# Designing a minibinder for a HypC/HybG/HupF chaperone

A lone tryptophan sits on a helix of this target, a HypC/HybG/HupF family hydrogenase formation chaperone from Dethiosulfovibrionaceae, facing an 85-residue minibinder. All structures and binding outcomes here are computed predictions, with no measured affinities behind them.

Target: MCLAVPHRIEELCGDGSAIASAGPIRRSIRVDLLDAPAVGDLVLVHAGFAIEKVDERDGAELEALWAEIREGAGDAGQLPF

Starting binder: DPDEEVLSYTALTVNLKFKDGSLVTIRPILPVTRKKDGSVRGFFEMIVKLKNASPEITSIFERLLKLLAKEIGKNRVYFEEELIQ

Modelled complex:
Amino acid sequence: MCLAVPHRIEELCGDGSAIASAGPIRRSIRVDLLDAPAVGDLVLVHAGFAIEKVDERDGAELEALWAEIREGAGDAGQLPF
Amino acid sequence: DPDEEVLSYTALTVNLKFKDGSLVTIRPILPVTRKKDGSVRGFFEMIVKLKNASPEITSIFERLLKLLAKEIGKNRVYFEEELIQ
């Protein structure tokens, strides 16, 4: 959960937070670091903060690379610190 | 920068032992600061150290860092050995 995971902004909450999804998981994130966040944006989330907007291709590739890392590691649970 | 207030500092060390014996350390860092004008700024950085890493594991992390460097900046995501030079 803390290593630059792509999320889709689903709802802007008006208080510097947003509801975002990563696959079936929906959660609150901070969007204070983004310039002009919008519903539908794909964003990299680290430690509960959206740090950068990303395009769809790069987001998918990043997710695939993290999946390869999880599969190769002896304890995949360490990655979500 | 002395003119900015640190609001949050998130730093982790993730040590990974791969099934093929490769050892990788990942150190993501995210300081969040408030500028004088009241706006908030964060500066994500990630350092990767490879030890006894197989070509396959090395390639995965090279591709990861290249992709992240495209999105957030080369000087923000790098292999630890590159800092020594």
């Amino acid at each position: 959960m803390c290593l630059a995971v792509p999320h889709r902004i689903e709802e802007l909450c008006g208080d510097g937070s947003a509801i975002a999804s990563a696959g079936p998981i929906r959660r609150s994130i901070r969007v204070d670091l983004l310039d002009a966040p919008a519903v539908g944006d794909l964003v990299l989330v680290h430690a509960g903060f959206a740090i950068e907007k990303v395009d769809e291709r790069d987001g998918a590739e990043l997710e695939a690379l993290w999946a390869e890392i999880r599969e190769g590691a002896g304890d995949a649970g360490q990655l979500p610190f | 920068d002395p003119d900015e207030e640190v609001l949050s500092y998130t730093a982790l060390t993730v040590n990974l032992k791969f099934k093929d014996g490769s050892l990788v350390t990942i150190r993501p860092i995210l300081p969040v600061t408030r500028k004088k004008d009241g706006s908030v700024r964060g500066f994500f950085e990630m350092i990767v150290k490879l030890k006894n890493a197989s070509p396959e594991i090395t390639s995965i992390f090279e591709r990861l860092l290249k992709l992240l460097a495209k999105e957030i900046g080369k000087n923000r995501v790098y292999f630890e050995e590159e800092l020594i030079q």

Each round tests substitutions on the parent, the best design so far. Residues belong to the binder unless marked as the target's.

## L30->G, F44->Y, I72->A

Problem: Do these substitutions compromise recognition of the target?

Solution: Yes, predicted recognition suffers badly. Strand residue L30 covers target H46, F49 and I51, a surface glycine cannot fill. Y44 trades target I51 for a hydrogen bond to target A4's backbone, and loop residue 72 loses target E52. Lost packing probably dominates.

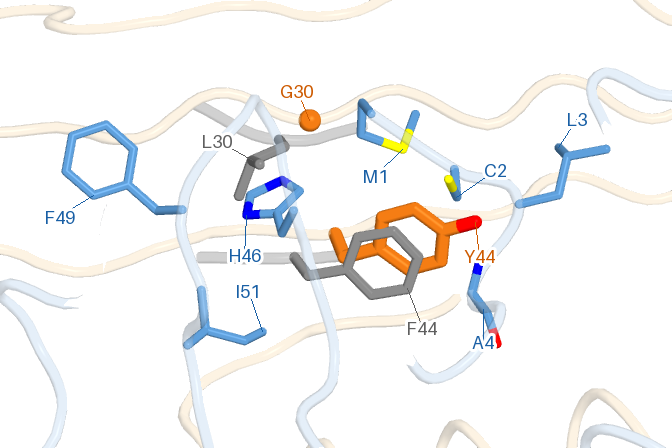
F44->Y and L30->G near target H46, F49 and I51, with old side chains gray, new ones orange and target residues blue. Each close-up shows one of several predicted models, with close polar atoms joined by dashes; the description keeps to bonds found in a majority of the models.

## R41->I, G42->K, I60->W

Problem: Does this variant outperform the parent at binding?

Solution: No, it is predicted to underperform severely. Strand residue K42 gains a salt bridge to target E52, and helical W60 reaches beyond target I69. However, V32, V40 and L64 lose contacts, suggesting the added bulk fits poorly.

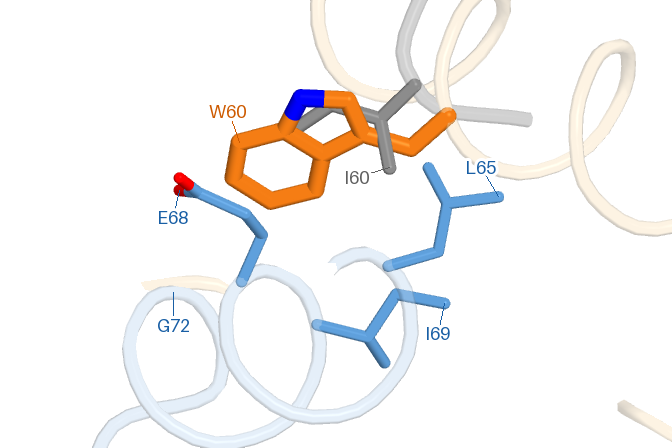
I60->W beside target E68, I69 and G72.

## F18->Y, K19->A, L64->H

Problem: Should I prioritize these when choosing binders to make?

Solution: No, predicted binding falls steeply. Loop residue K19 hydrogen-bonds to the backbone of target E71 and G72; A19 only grazes the latter. Y18 and H64 add hydrogen bonds to target I69 and W66, but their polar groups may suit this oily helix face poorly.

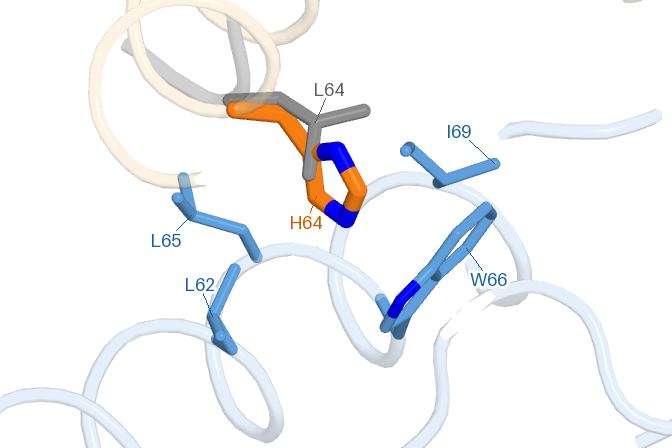
L64->H beside target L65, W66 and I69.

## L16->Y, G42->A, F44->M

Problem: Can I order this variant without worrying about losing binding?

Solution: No, expect a large drop. Strand residue 16 switches from target L79 to I69. M44 keeps phenylalanine's partners, but L30 loses target F49 and I51, and I26 loses target W66, suggesting loosened hydrophobic packing.

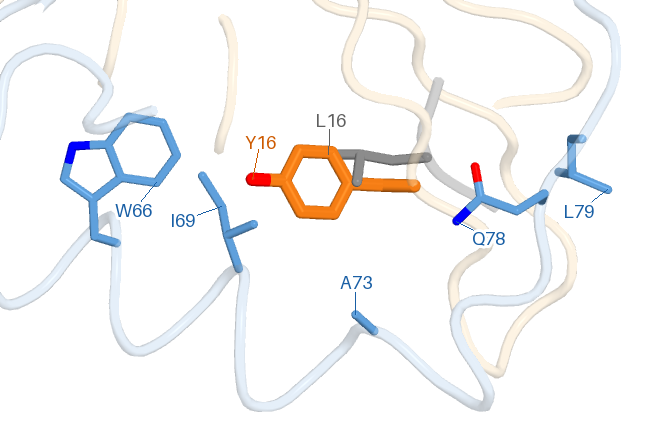
L16->Y near target I69 and L79.

## T10->V, L30->V, E71->M

Problem: I'm tempted to drop this variant. Would I miss a better binder?

Solution: No, predicted binding declines. Helical E71 sits near the like charges of target D55 and D58. Methionine removes that repulsion and reaches target L44 and L62, while V10 adds target M1. The shorter V30 loses target F49 and I51, which may outweigh those gains.

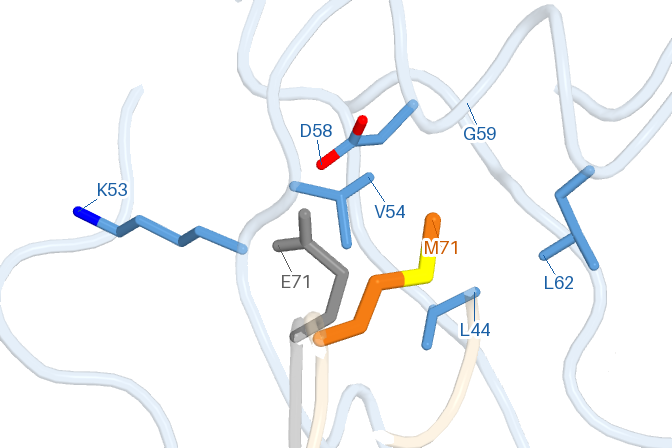
E71->M among target L44, V54, D58 and L62.

## N15->T, V32->L, E71->D

Problem: Do these substitutions compromise recognition?

Solution: Yes, modelled recognition weakens. D71 keeps a negative charge near target D58 while losing packing against it. Strand residue L32 adds target L33, but T10 slips off target A47.

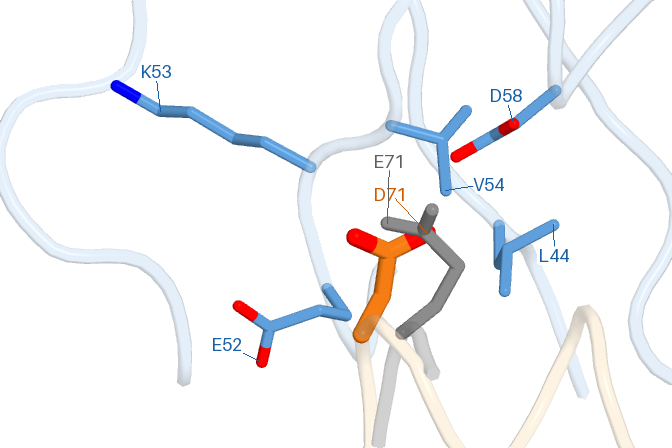
E71->D near target V54 and D58.

## V32->A, G42->Y, F61->L

Problem: Does this variant outperform the parent?

Solution: No, its predicted binding is far weaker. A32 gives up target F49, which Y42 now touches instead. Helical L61 scarcely reaches target I69, where phenylalanine packs, and I26 loses target W66. The new ring apparently cannot offset these losses.

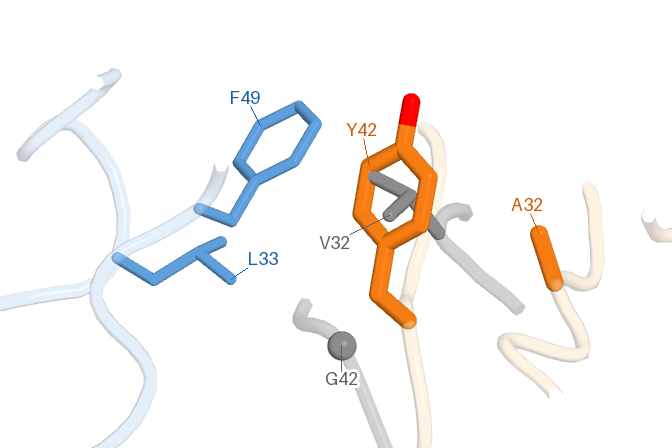
G42->Y and V32->A beside target L33 and F49.

## S39->K, G42->A, E71->Y

Problem: Should I prioritize this combination?

Solution: No, predicted binding falls. Y71 replaces repulsion with hydrogen bonds to target D55 and D58, while K39 and A42 offer little contact. L30 loses target F49 and V40 loses target D32, perhaps cancelling the benefit.

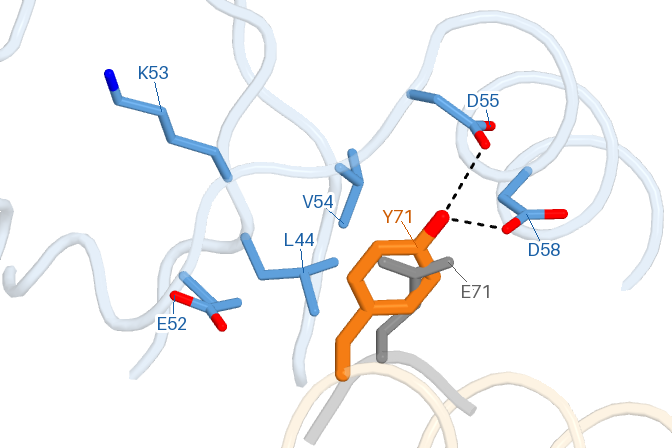
E71->Y near target V54, D55 and D58.

## F44->Y, L68->F, E71->N

Problem: Can I order this one without risking binding?

Solution: No, binding is predicted to drop. Y44 keeps its partners, helical F68 extends from target L62 to A4, L44 and W66, and N71 hydrogen-bonds to target D58. These favorable-looking contacts leave the decline unexplained.

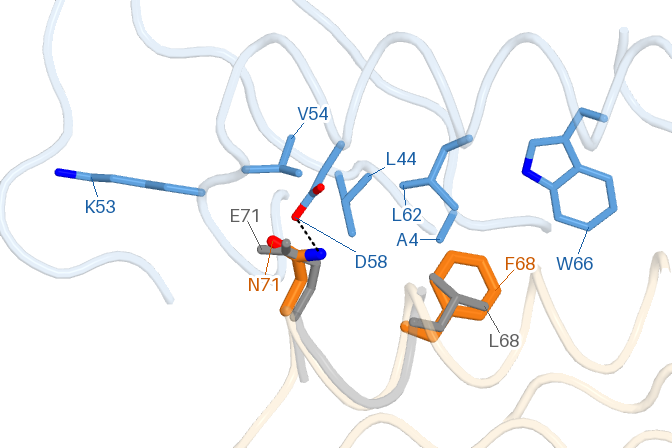
E71->N and L68->F near target D58, L62 and W66.

## L16->S, R63->H, L64->Q

Problem: Would dropping this variant mean missing a better binder?

Solution: No, predicted binding collapses, and the model cannot place the binder reliably. In the parent, L16 covers target L79, L64 covers target L65 and W66, and R63 pairs with target E68. Removing two hydrophobic anchors and a salt bridge is plausibly too much.

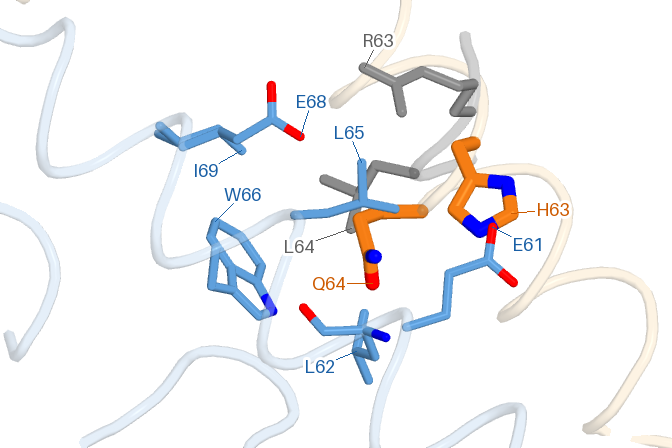
L64->Q and R63->H, overlaid on the parent's pose, near target L65, W66 and E68.

## V40->A, L68->N, E71->A

Problem: Do these substitutions compromise recognition?

Solution: Yes, predicted recognition declines. All three new side chains merely brush the target. Polar N68 gives up leucine's packing on target L62, and R63 loses its salt bridge, probably costing more than removing E71's charge gains.

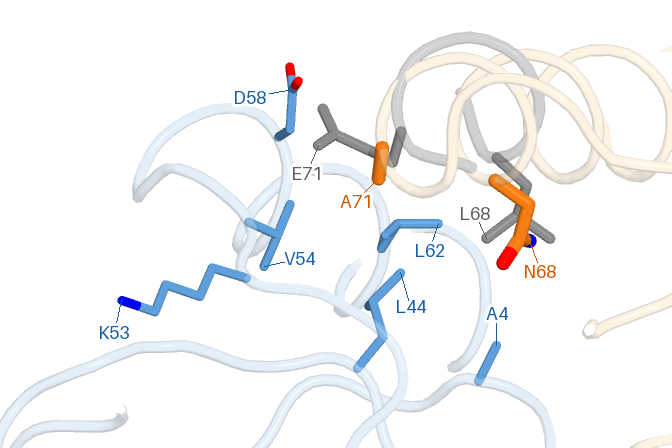
E71->A and L68->N near target L44, V54 and L62.

## L16->F, K17->Q, P28->Y

Problem: Does this variant outperform the parent?

Solution: No, it is predicted to fall far behind. F16 keeps target L79 and adds I69, Q17 retains the backbone bond to target G74, and strand residue Y28 still meets target L3 and H46. The contacts do not explain the loss.

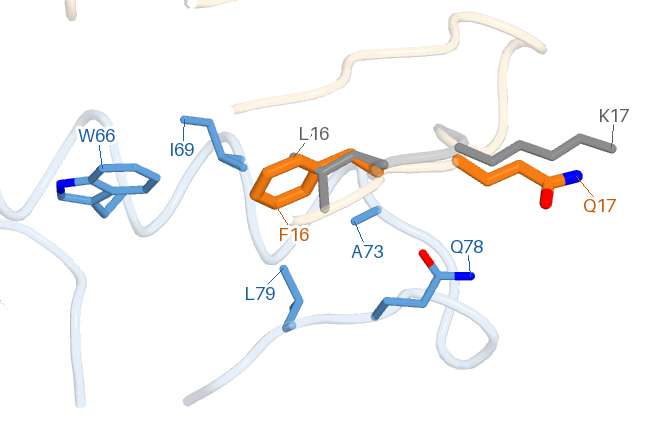
L16->F and K17->Q near target I69, Q78 and L79.

## N15->P, L16->M, F61->G

Problem: Should I prioritize this combination?

Solution: No, predicted binding falls sharply. G61 abandons target I69, although M16 now reaches it, and P15 has no lasting contact. Glycine both removes a hydrophobic side chain and tends to destabilize helices, making it a plausible cause.

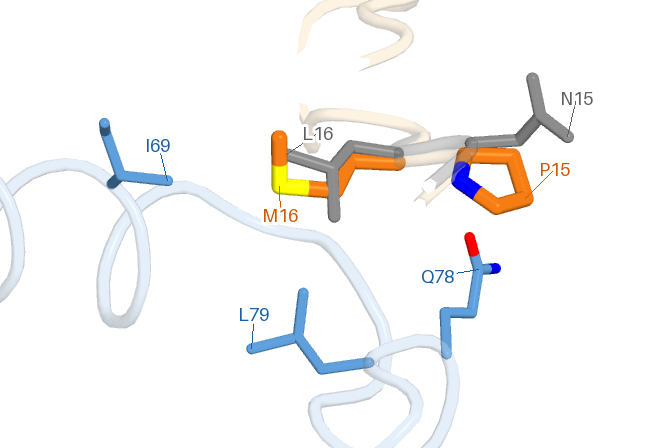
L16->M and N15->P near target I69, Q78 and L79.

## N15->P, P28->A, E71->T

Problem: Can I order this variant without worrying about losing binding?

Solution: Yes, predicted binding improves, and this becomes the parent. Small, neutral T71 packs against target L44, E52 and V54 without the repulsion. P15 and A28 make only glancing contact, while L16 and K17 engage target Q78. Charge relief may help, but earlier variants with neutral residues at 71 lose ground, and no substitution is isolated here.

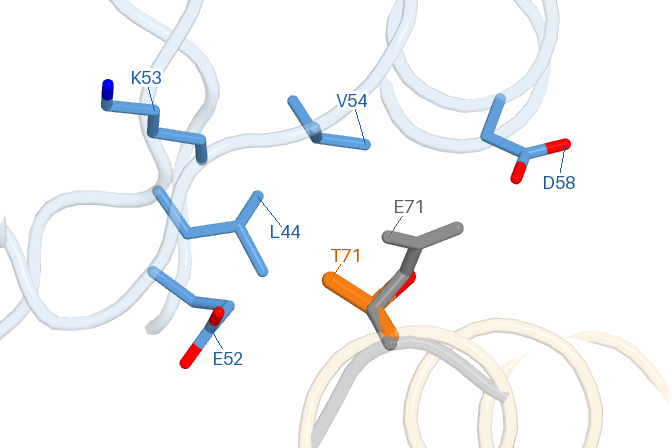
E71->T beside target L44, E52 and V54.

## M46->I, I60->V, L68->F

Problem: If I drop this variant, do I miss a better binder?

Solution: No, predicted binding declines. Strand residue 46 loses target L3, and the shorter V60 loses target E68. F68 again broadens its contacts, yet L16 and K17 release target Q78, suggesting a poorer overall fit.

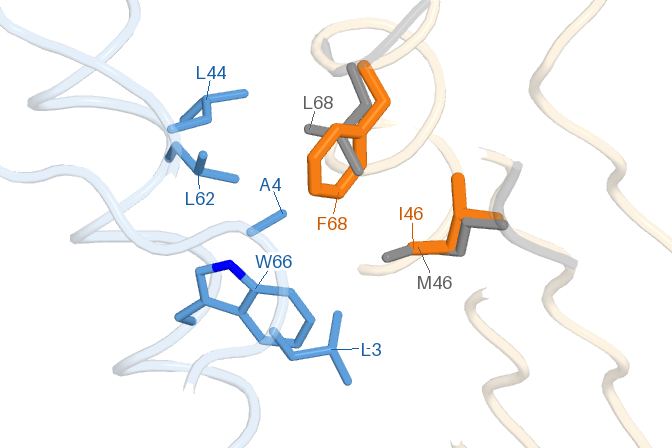
L68->F and M46->I near target L3, L62 and W66.

## T10->S, K17->N, V77->S

Problem: Do these substitutions compromise recognition?

Solution: No, predicted recognition improves, giving a new parent. Strand residue 77, previously without lasting contact, now hydrogen-bonds to target I51's backbone, and G73 gains a bond to target E52. N17 keeps the backbone bond to target Q78, while S10 loosens from target A47. The new hydrogen bonds may explain the gain.

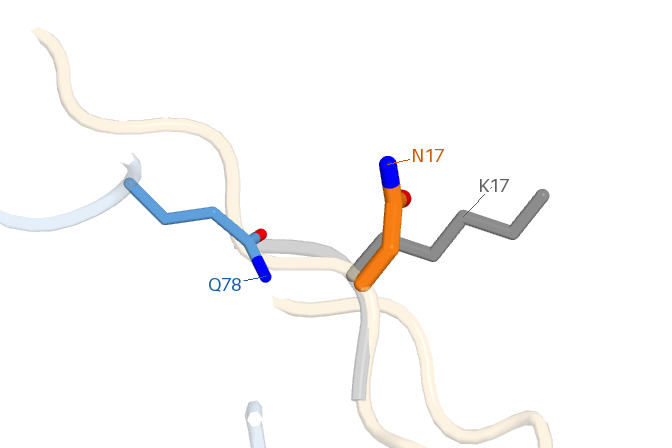
K17->N beside target Q78.

## F61->L, T71->H, N75->K

Problem: Does this variant outperform the parent?

Solution: No, it is predicted to underperform. Loop residue N75 hydrogen-bonds to target D35 and E52; K75 loses both, and G73 and K74 also release target E52. L61 keeps target I69, and H71 trades target L44 for D58. The loop's detachment probably matters.

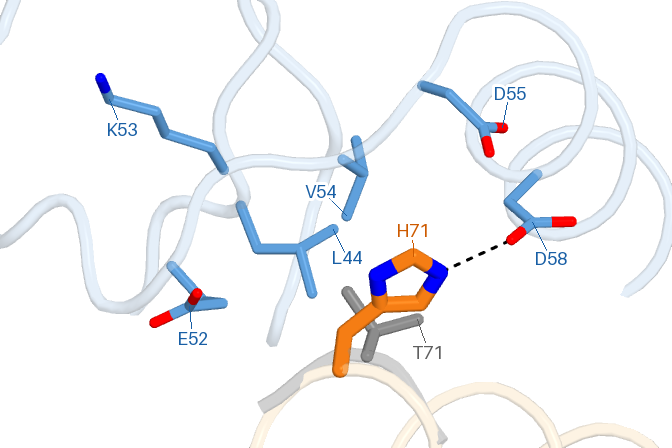
T71->H near target L44, V54 and D58.

## L67->K, N75->R, S77->M

Problem: Should I prioritize this combination?

Solution: No, predicted binding falls. Helical K67 adds salt bridges to target D58 and E61, but K70 loses its own. R75 and M77 both disengage, suggesting that compact hydrogen-bonding residues suit this stretch better.

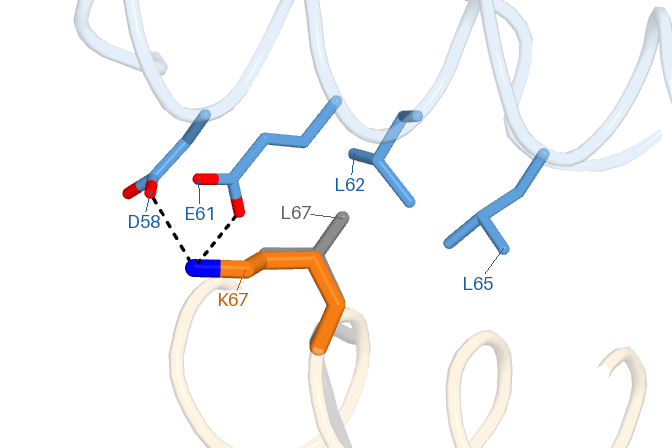
L67->K near target D58, E61 and L62.

## L30->S, R63->Q, L64->F

Problem: Can I order this one without risking binding?

Solution: No, expect a large drop. S30 swaps hydrophobic packing for a hydrogen bond to target H46, and Q63 loses the salt bridge to target E68. F64 spreads onto target L62 and L65, but I26 loses target W66, possibly through crowding.

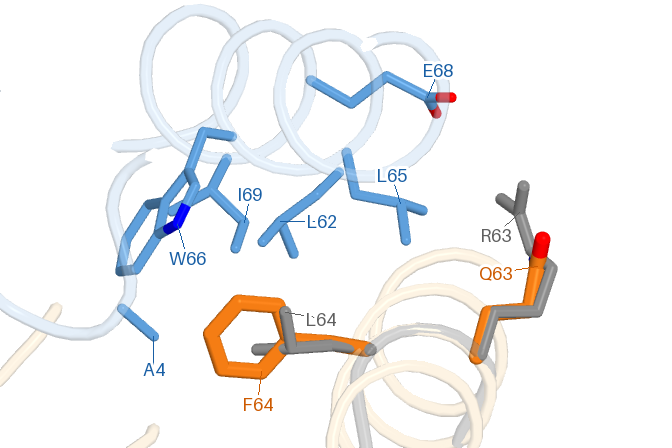
L64->F and R63->Q near target L65, W66 and E68.

## What this target wants

The best design carries T10->S, N15->P, K17->N, P28->A, E71->T and V77->S. It is predicted to bind better than the starting binder, with a confidently modelled interface.

Final binder: DPDEEVLSYSALTVPLNFKDGSLVTIRAILPVTRKKDGSVRGFFEMIVKLKNASPEITSIFERLLKLLAKTIGKNRSYFEEELIQ

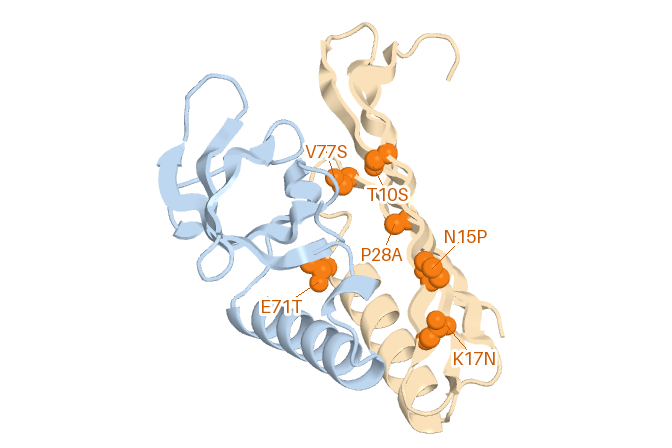
The final complex, with target pale blue, binder pale orange and substituted side chains as orange spheres.

The predictions favor two hydrophobic surfaces, though grouped substitutions leave individual contributions uncertain. L30, V32 and F44 cover target H46, F49 and I51. F18, I26, I60, F61, L64, L67 and L68 line the target helix around L62, W66 and I69. Nearby, L16 holds target L79.

At the edges, they favor K19's hydrogen bonds, R63's salt bridge to target E68, small neutral T71 against target L44 and V54, and compact polar N75 and S77 along target D35, I51 and E52.

They argue against shrinking the hydrophobic anchors or making them polar, enlarging G42, and putting long side chains at 75 or 77. Extra aromatic bulk also fares poorly in these combinations, even when it adds contacts.